# Mutating a minibinder against the srpABC operon corepressor

The target was the solvent efflux pump srpABC operon corepressor from Enterobacterales.

Target sequence: MRPGETVSLARANGLQLAVVHYIVAERELRVVPRLGMNLPLYSTSGGRALLALDTDDAARTLLGEAYPAITDLTVRDFPALMTRLAEIRRTGLAYDRGETLEGISTMAVAIDTILGRFSISLLIPGPRLQKNEAHYRSEILKCKEALIDEIGKAALRDE

Starting binder sequence: MTKEQVKKLAENALKKLKTSKNSILRYVLGLMVQVLRDIYADDPELSEVLSRIIKKMKEILAS

Folding the sequences together gives this model.
Amino acid sequence: MRPGETVSLARANGLQLAVVHYIVAERELRVVPRLGMNLPLYSTSGGRALLALDTDDAARTLLGEAYPAITDLTVRDFPALMTRLAEIRRTGLAYDRGETLEGISTMAVAIDTILGRFSISLLIPGPRLQKNEAHYRSEILKCKEALIDEIGKAALRDE
Amino acid sequence: MTKEQVKKLAENALKKLKTSKNSILRYVLGLMVQVLRDIYADDPELSEVLSRIIKKMKEILAS
């Protein structure tokens, strides 16, 4: 069974989201990340998911006040980002709908594991997300729950 | 983490990969064992064990 969309594993490196490993969708129209590619935490679904693991105060202290536009859709200030982070804490799920690359959406979760904090992102052409959103949402949230059971910080209970 | 904990974590990931129908989870389990191998790259015994598990995971995912 192959993923319908590209799956990316990333972590925070300073103010940026750094891709650690990925696997590319087996489709002609697909998103291909680069290893070592760094994107801002404030604009990406993976970065927002990681920021949502902490308080708003911690995120403000880390990010400061400058939020350059990357696309016409990029969040531009901390109050706008804070609204996104609140939704992520409520739902467990982060989105970036063309805020980093026009026509590309990402859907992400973050987990705090015994190996460190990671984001797991689906990188999706926008029209394909529109068609498949409910399925992708269900699969990635179930993935997060299973990973918390396997490698969450509580997983060291066998000690 | 002890060597035994690392090996157990990787073996549990392989076991979960074999039984799961969630394609995102199956691939992420593989990616996480690669992270384990990155962390323990300086340990030849663990690197060998983790490389064997990663190979099995890739074979299963390719089928």

Nothing was measured at the bench: all structures and all effects on binding were computational predictions.

## Round 1: K16A+L61D

K16A+L61D was predicted to weaken binding severely, so the starting design remained the parent. In helix 1, A16 rested against target E150, which lysine had only grazed. In helix 3, D61 hydrogen-bonded to the backbone of target M1. Meanwhile, binder L31 lost target Y22, and binder Q34 lost its hydrogen bond to target H21. Helix 2 may have shifted, but neither mutation could be blamed individually.

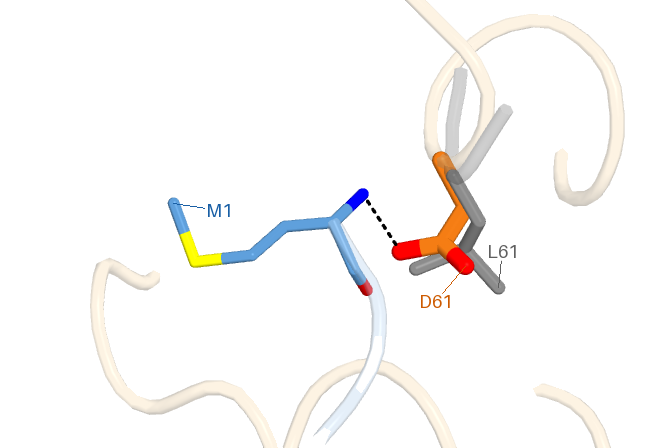
L61D beside target M1, with the old side chain in gray, the new one in orange and the target in blue. Dashes in these pictures mark polar contacts in a single prediction; a bond that most other predictions lack is treated as absent in the text.

## Round 2: L25E+Y27H

L25E+Y27H left predicted affinity essentially unchanged and was not kept. Both positions lay in helix 2. E25 retained leucine's contacts with target C143 and A146 but lost L147, which binder L29 picked up, perhaps compensating. H27 preserved tyrosine's hydrogen bond to the backbone of target M1.

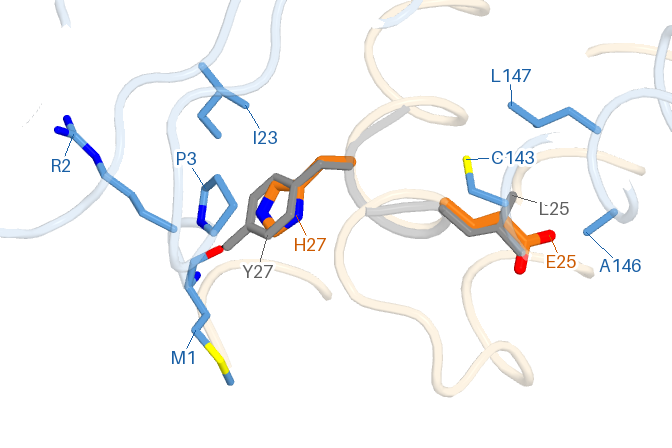
Y27H and L25E with target M1, R2, P3, I23, C143, A146 and L147.

## Round 3: K8R

K8R was predicted to be tolerated, without benefit, and the parent stood. The swap conserved a positive charge in helix 1, and neither side chain made lasting contact with the target.

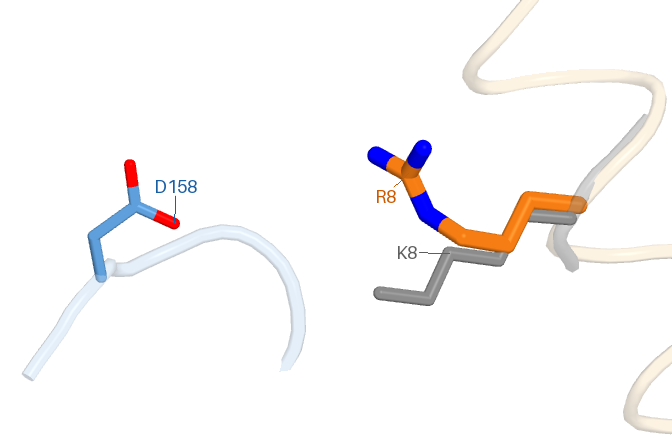
K8R shown with target D158.

## Round 4: Y27W+M32I

Y27W+M32I performed about as well as the parent in silico and was set aside. Tryptophan stayed against target P3 and I23 but gave up R2 and the hydrogen bond to target M1. Farther along helix 2, I32 kept target L9 and I151 but no longer reached F118. The lost contacts appeared dispensable in this combination.

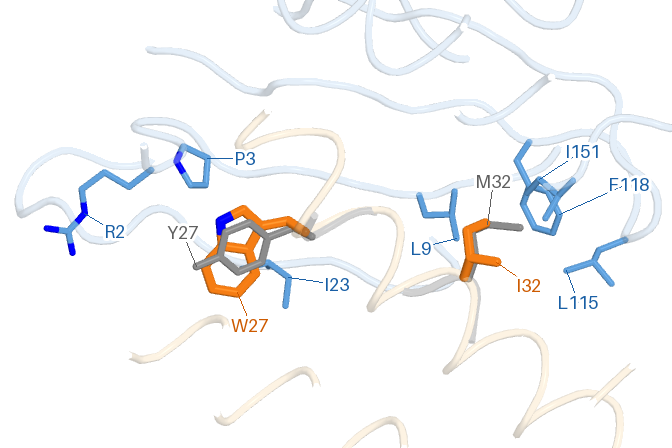
Y27W and M32I with target R2, P3, L9, I23, F118 and I151.

## Round 5: M1I+M32L

With M1I+M32L, the modelled interface neither improved nor deteriorated, and the parent was retained. At the binder's N terminus, isoleucine only brushed target I114, where methionine had rested. L32 kept target L9 but lost F118 and I151. The thinner packing did not explain the unchanged outcome.

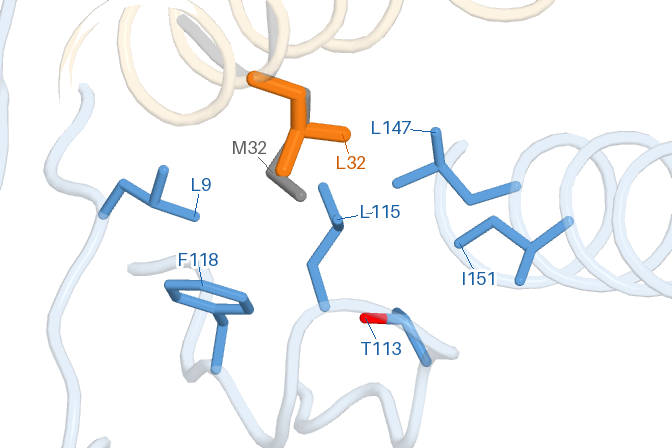
M32L among target L9, L115, F118, L147 and I151.

## Round 6: K8L

Predicted affinity held steady with K8L, which was not adopted. Like lysine, leucine found no stable partner on the target, suggesting that charge at binder position 8 mattered little in this parent.

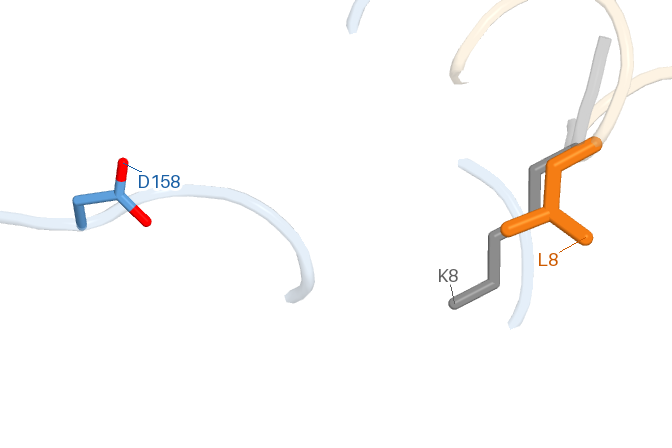
K8L shown with target D158.

## Round 7: L25W+V35F

L25W+V35F underperformed the parent in silico and was dropped. Both larger helix 2 side chains kept their old partners, with W25 adding target E150 and F35 adding target R11 and V20. Binder M32, however, lost target I151. The aromatic bulk may have disturbed the seating of the helix, although the two effects were not separated.

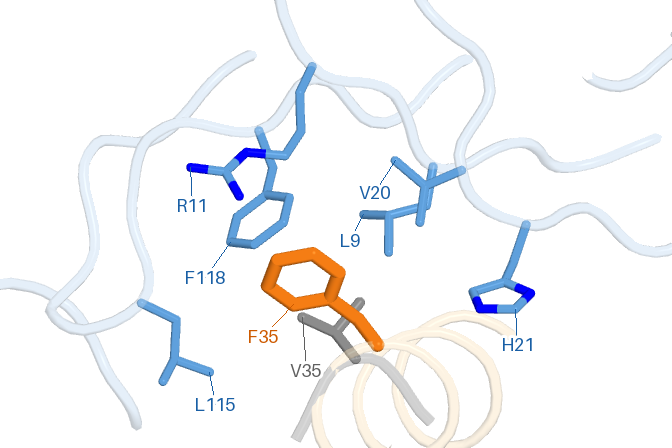
V35F with target L9, R11, V20, H21, L115 and F118.

## Round 8: I24T

I24T was predicted to strengthen binding and gave the new parent. Near the start of helix 2, isoleucine had lain against target L122, E139, I140 and C143. Threonine kept all but I140 and added a hydrogen bond to target E139, while neighbouring binder S23 gained hydrogen bonds to target R2 and E139. With both a methyl and a hydroxyl, threonine plausibly suited a nonpolar site bordered by a carboxylate.

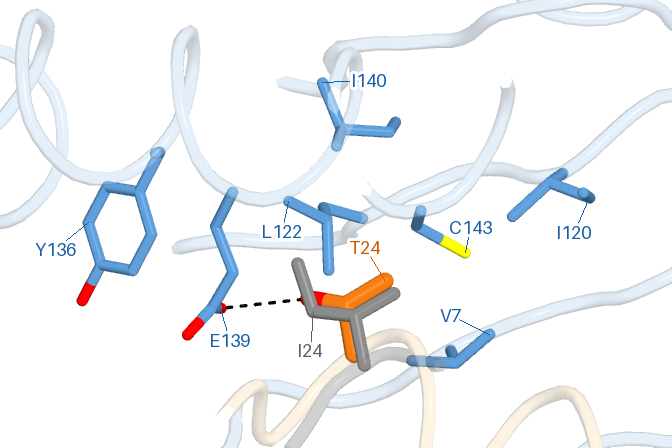
I24T among target V7, L122, E139, I140 and C143.

## Round 9: R26Y

Predicted affinity fell sharply with R26Y, and the I24T parent stayed. In helix 2, tyrosine touched target M1 as arginine had. Nearby, binder S23 traded its hydrogen bond to target R2 for another to E139, and binder T24 lost its packing against that glutamate. These modest rearrangements did not account for so large a drop.

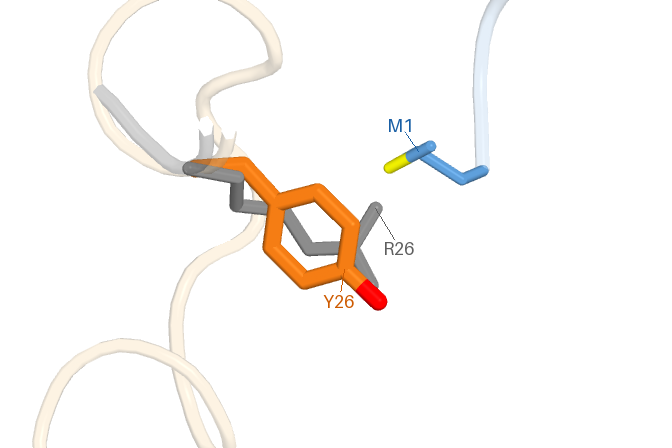
R26Y beside target M1.

## Round 10: V28G+I60E

The modelled interface improved with V28G+I60E, and both mutations were carried forward. Valine in helix 2 had contacted target I120, C143 and L147, whereas glycine merely skimmed L147. Yet binder S23 and T24 gained hydrogen bonds to target E139, and T24 reached target I140. Removing the side chain may have let the helix settle more favorably. Position 60 in helix 3 had no persistent target contact before or after, but an indirect contribution remained possible.

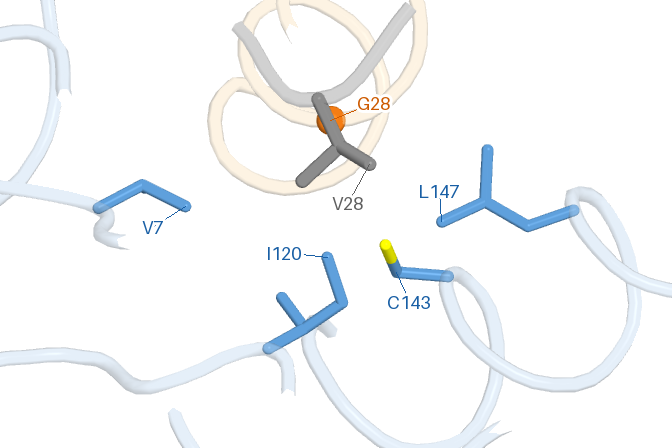
V28G with target V7, I120, C143 and L147.

## Round 11: G28N+Q34N

G28N+Q34N was predicted to be highly damaging and was discarded. N28 contacted target C143, while binder T24 lost target L122 and binder S23 lost a hydrogen bond to target E139. N34, shorter than glutamine, still touched target H21 but no longer hydrogen-bonded to it. Refilling position 28 may have displaced the start of helix 2, though the pair did not isolate that effect.

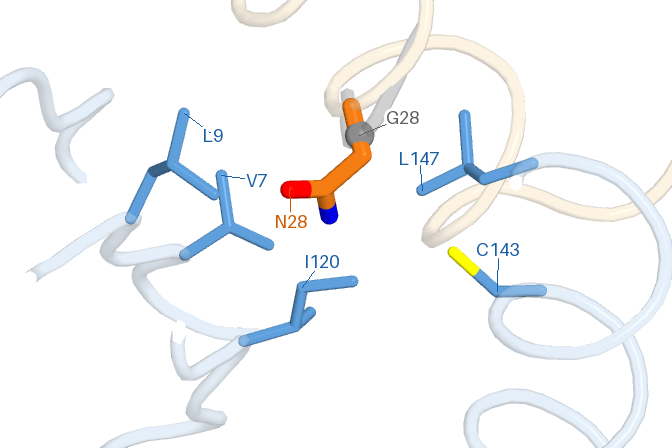
G28N with target V7, L9, I120, C143 and L147.

## Round 12: S23T

S23T made no appreciable difference to predicted binding, so serine stayed. Threonine exchanged serine's hydrogen bonds to target E139 for one to the backbone of target R2, and also touched target G4. The new contacts may have offset the loss.

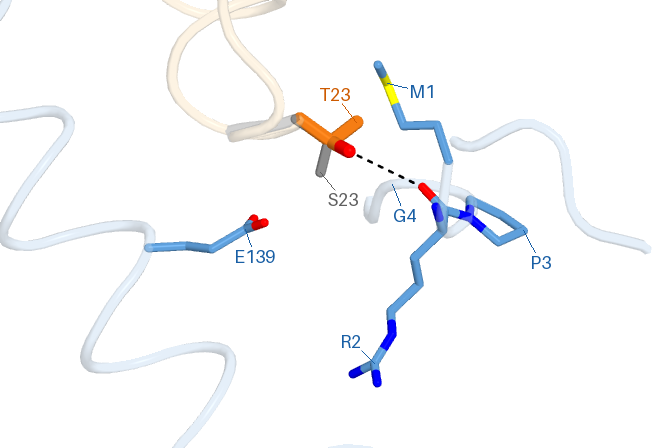
S23T with target M1, R2, P3, G4 and E139.

## Round 13: T24Y

With T24Y, the modelled interface deteriorated greatly, and threonine was retained. Tyrosine extended to target P3 and V7 but lost I140, and the hydrogen bonds from binder positions 23 and 24 to target E139 disappeared. The ring was probably too large to allow that polar network.

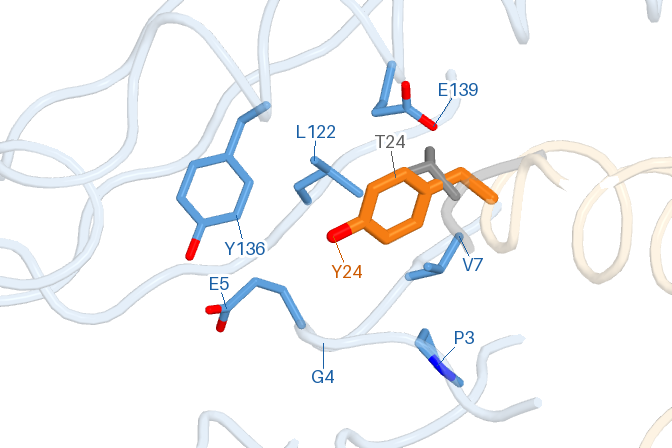
T24Y among target P3, V7, L122, Y136 and E139.

## Round 14: M1F+L29H

M1F+L29H roughly matched the parent in silico and was not taken forward. F1 kept target I114 and added A154 and A155. In helix 2, H29 kept target L147 and hydrogen-bonded to target E150. Losses earlier in that helix may have cancelled these gains: binder S23 gave up a hydrogen bond to target E139, and binder T24 and L25 lost target C143 and A146, respectively.

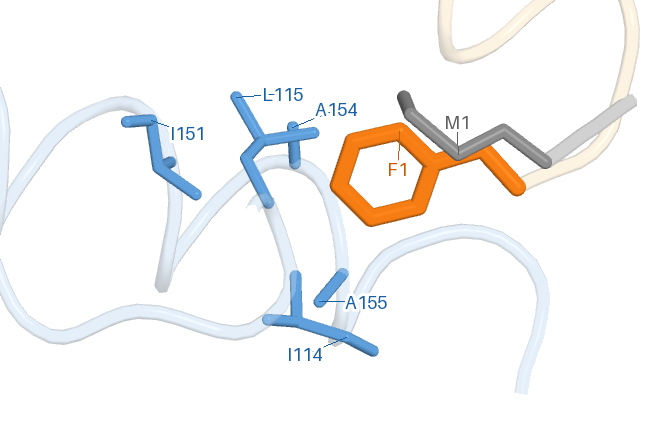
M1F with target I114, L115, I151, A154 and A155.

## Round 15: Q34K

Q34K was predicted to be tolerated but did not displace the parent. Lysine lay against target H21 without glutamine's hydrogen bond. That bond therefore seemed dispensable, pointing tentatively to G28N as the greater problem in round 11.

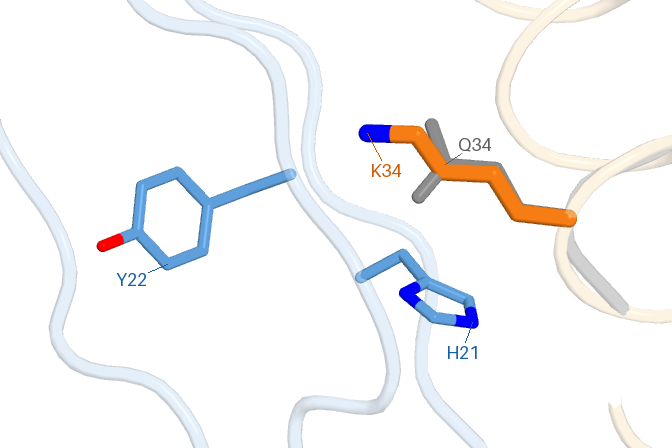
Q34K beside target H21 and Y22.

## Round 16: T24N+L25S

T24N+L25S underperformed by a wide margin in silico and was rejected. The binder could not be placed reliably on the target, so no new contacts could be read. In the parent, these residues had together covered target L122, I140, C143, A146 and L147. Asparagine and serine may have offered too little nonpolar surface for that patch.

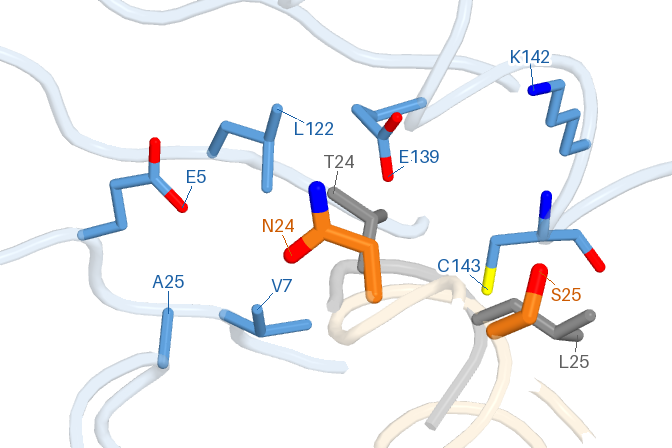
T24N and L25S with target V7, L122, E139, K142 and C143.

## Round 17: S20I+N22R

S20I+N22R was predicted to weaken binding, and the parent was kept. In the loop before helix 2, I20 lost serine's glancing contact with target M1. R22 formed a salt bridge with target E139 and a hydrogen bond to target S138, but lacked asparagine's bond to the E139 backbone. Binder T24 also lost target I140. The original geometry may have been worth more than an added charge pair, although S20I could also have been responsible.

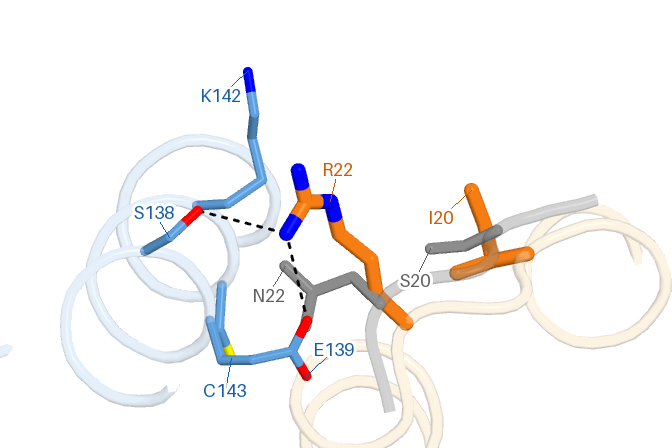
N22R and S20I with target S138, E139, K142 and C143.

## Round 18: K8R+K16I

Predicted affinity rose with K8R+K16I, and both helix 1 mutations were kept. I16 stayed against target E150 without lysine's salt bridge. Unlike K8, R8 reached target R157, despite their like charges. Binder M1 and Q5 gained contacts with target A154, including a hydrogen bond from Q5, while binder L25 lost target L147 and binder M32 lost target L9 and F118.

Helix 1 may have found a better fit against the target's C-terminal region. The neutral result for K8R in round 3 hinted at a role for K16I, but that parent had been different and R8 had not then engaged the target.

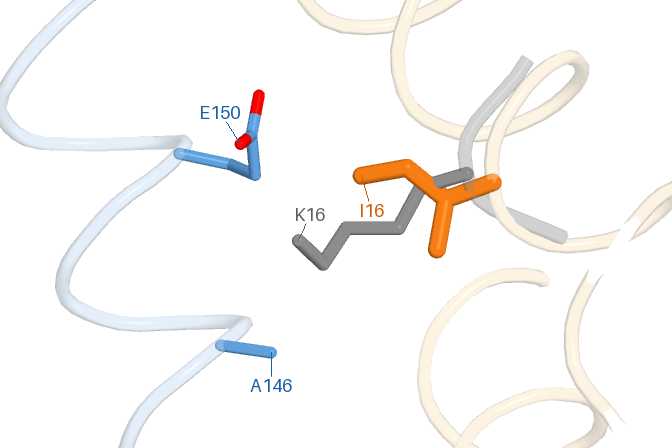
K16I beside target A146 and E150.

## The resulting design: K8R+K16I+I24T+V28G+I60E

The best design came from round 18. It far outperformed the starting binder in silico, and its interface was predicted with confidence.

Final binder sequence: MTKEQVKRLAENALKILKTSKNSTLRYGLGLMVQVLRDIYADDPELSEVLSRIIKKMKEELAS

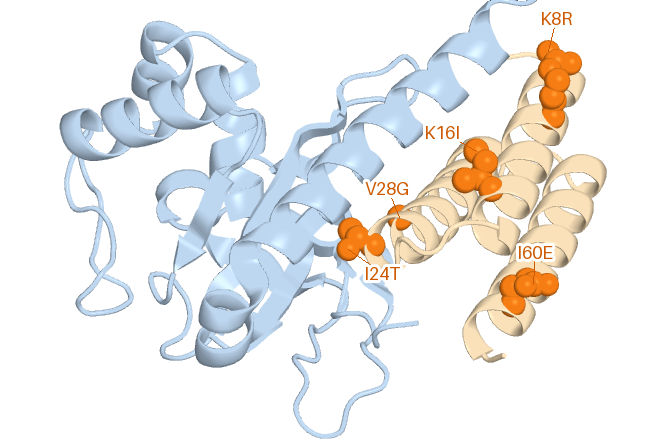
The whole final complex, with the target in pale blue, the binder in pale orange and side chains that differ from the start as orange spheres.

## What the predictions favored

Binder helix 2 carried most of the interface. At its start, the predictions favored compact polar residues, with N22, S23 and T24 hydrogen-bonding to target E139. Threonine at 24 was the only improvement isolated by a single mutation. Glycine at 28 was favored in combination with E60, possibly because it left room for the helix to settle.

The rest of that face was mainly nonpolar. Binder L25, L29 and M32 lined the target helix from C143 to I151. Binder Y27 and L31 covered the strands around target V7 and I23, and binder V35, L36 and I39 met the patch formed by target L9, L115 and F118. Polar binder Q34 and D38 hydrogen-bonded to target H21. Positions 31, 36, 38 and 39 were never varied, so their roles rested on modelled contacts alone. In helix 1, Q5, R8, L9 and I16 engaged the target between E150 and R157, with R8 and I16 favored as a pair.

The predictions argued against tyrosine at binder position 24 or 26, and against the pairs T24N+L25S, G28N+Q34N, L25W+V35F, S20I+N22R and K16A+L61D. Extra bulk or a new salt bridge did not reliably raise predicted affinity. Overall, they favored a binder with small hydrogen-bonding side chains at target E139 and an uncrowded nonpolar face beside them.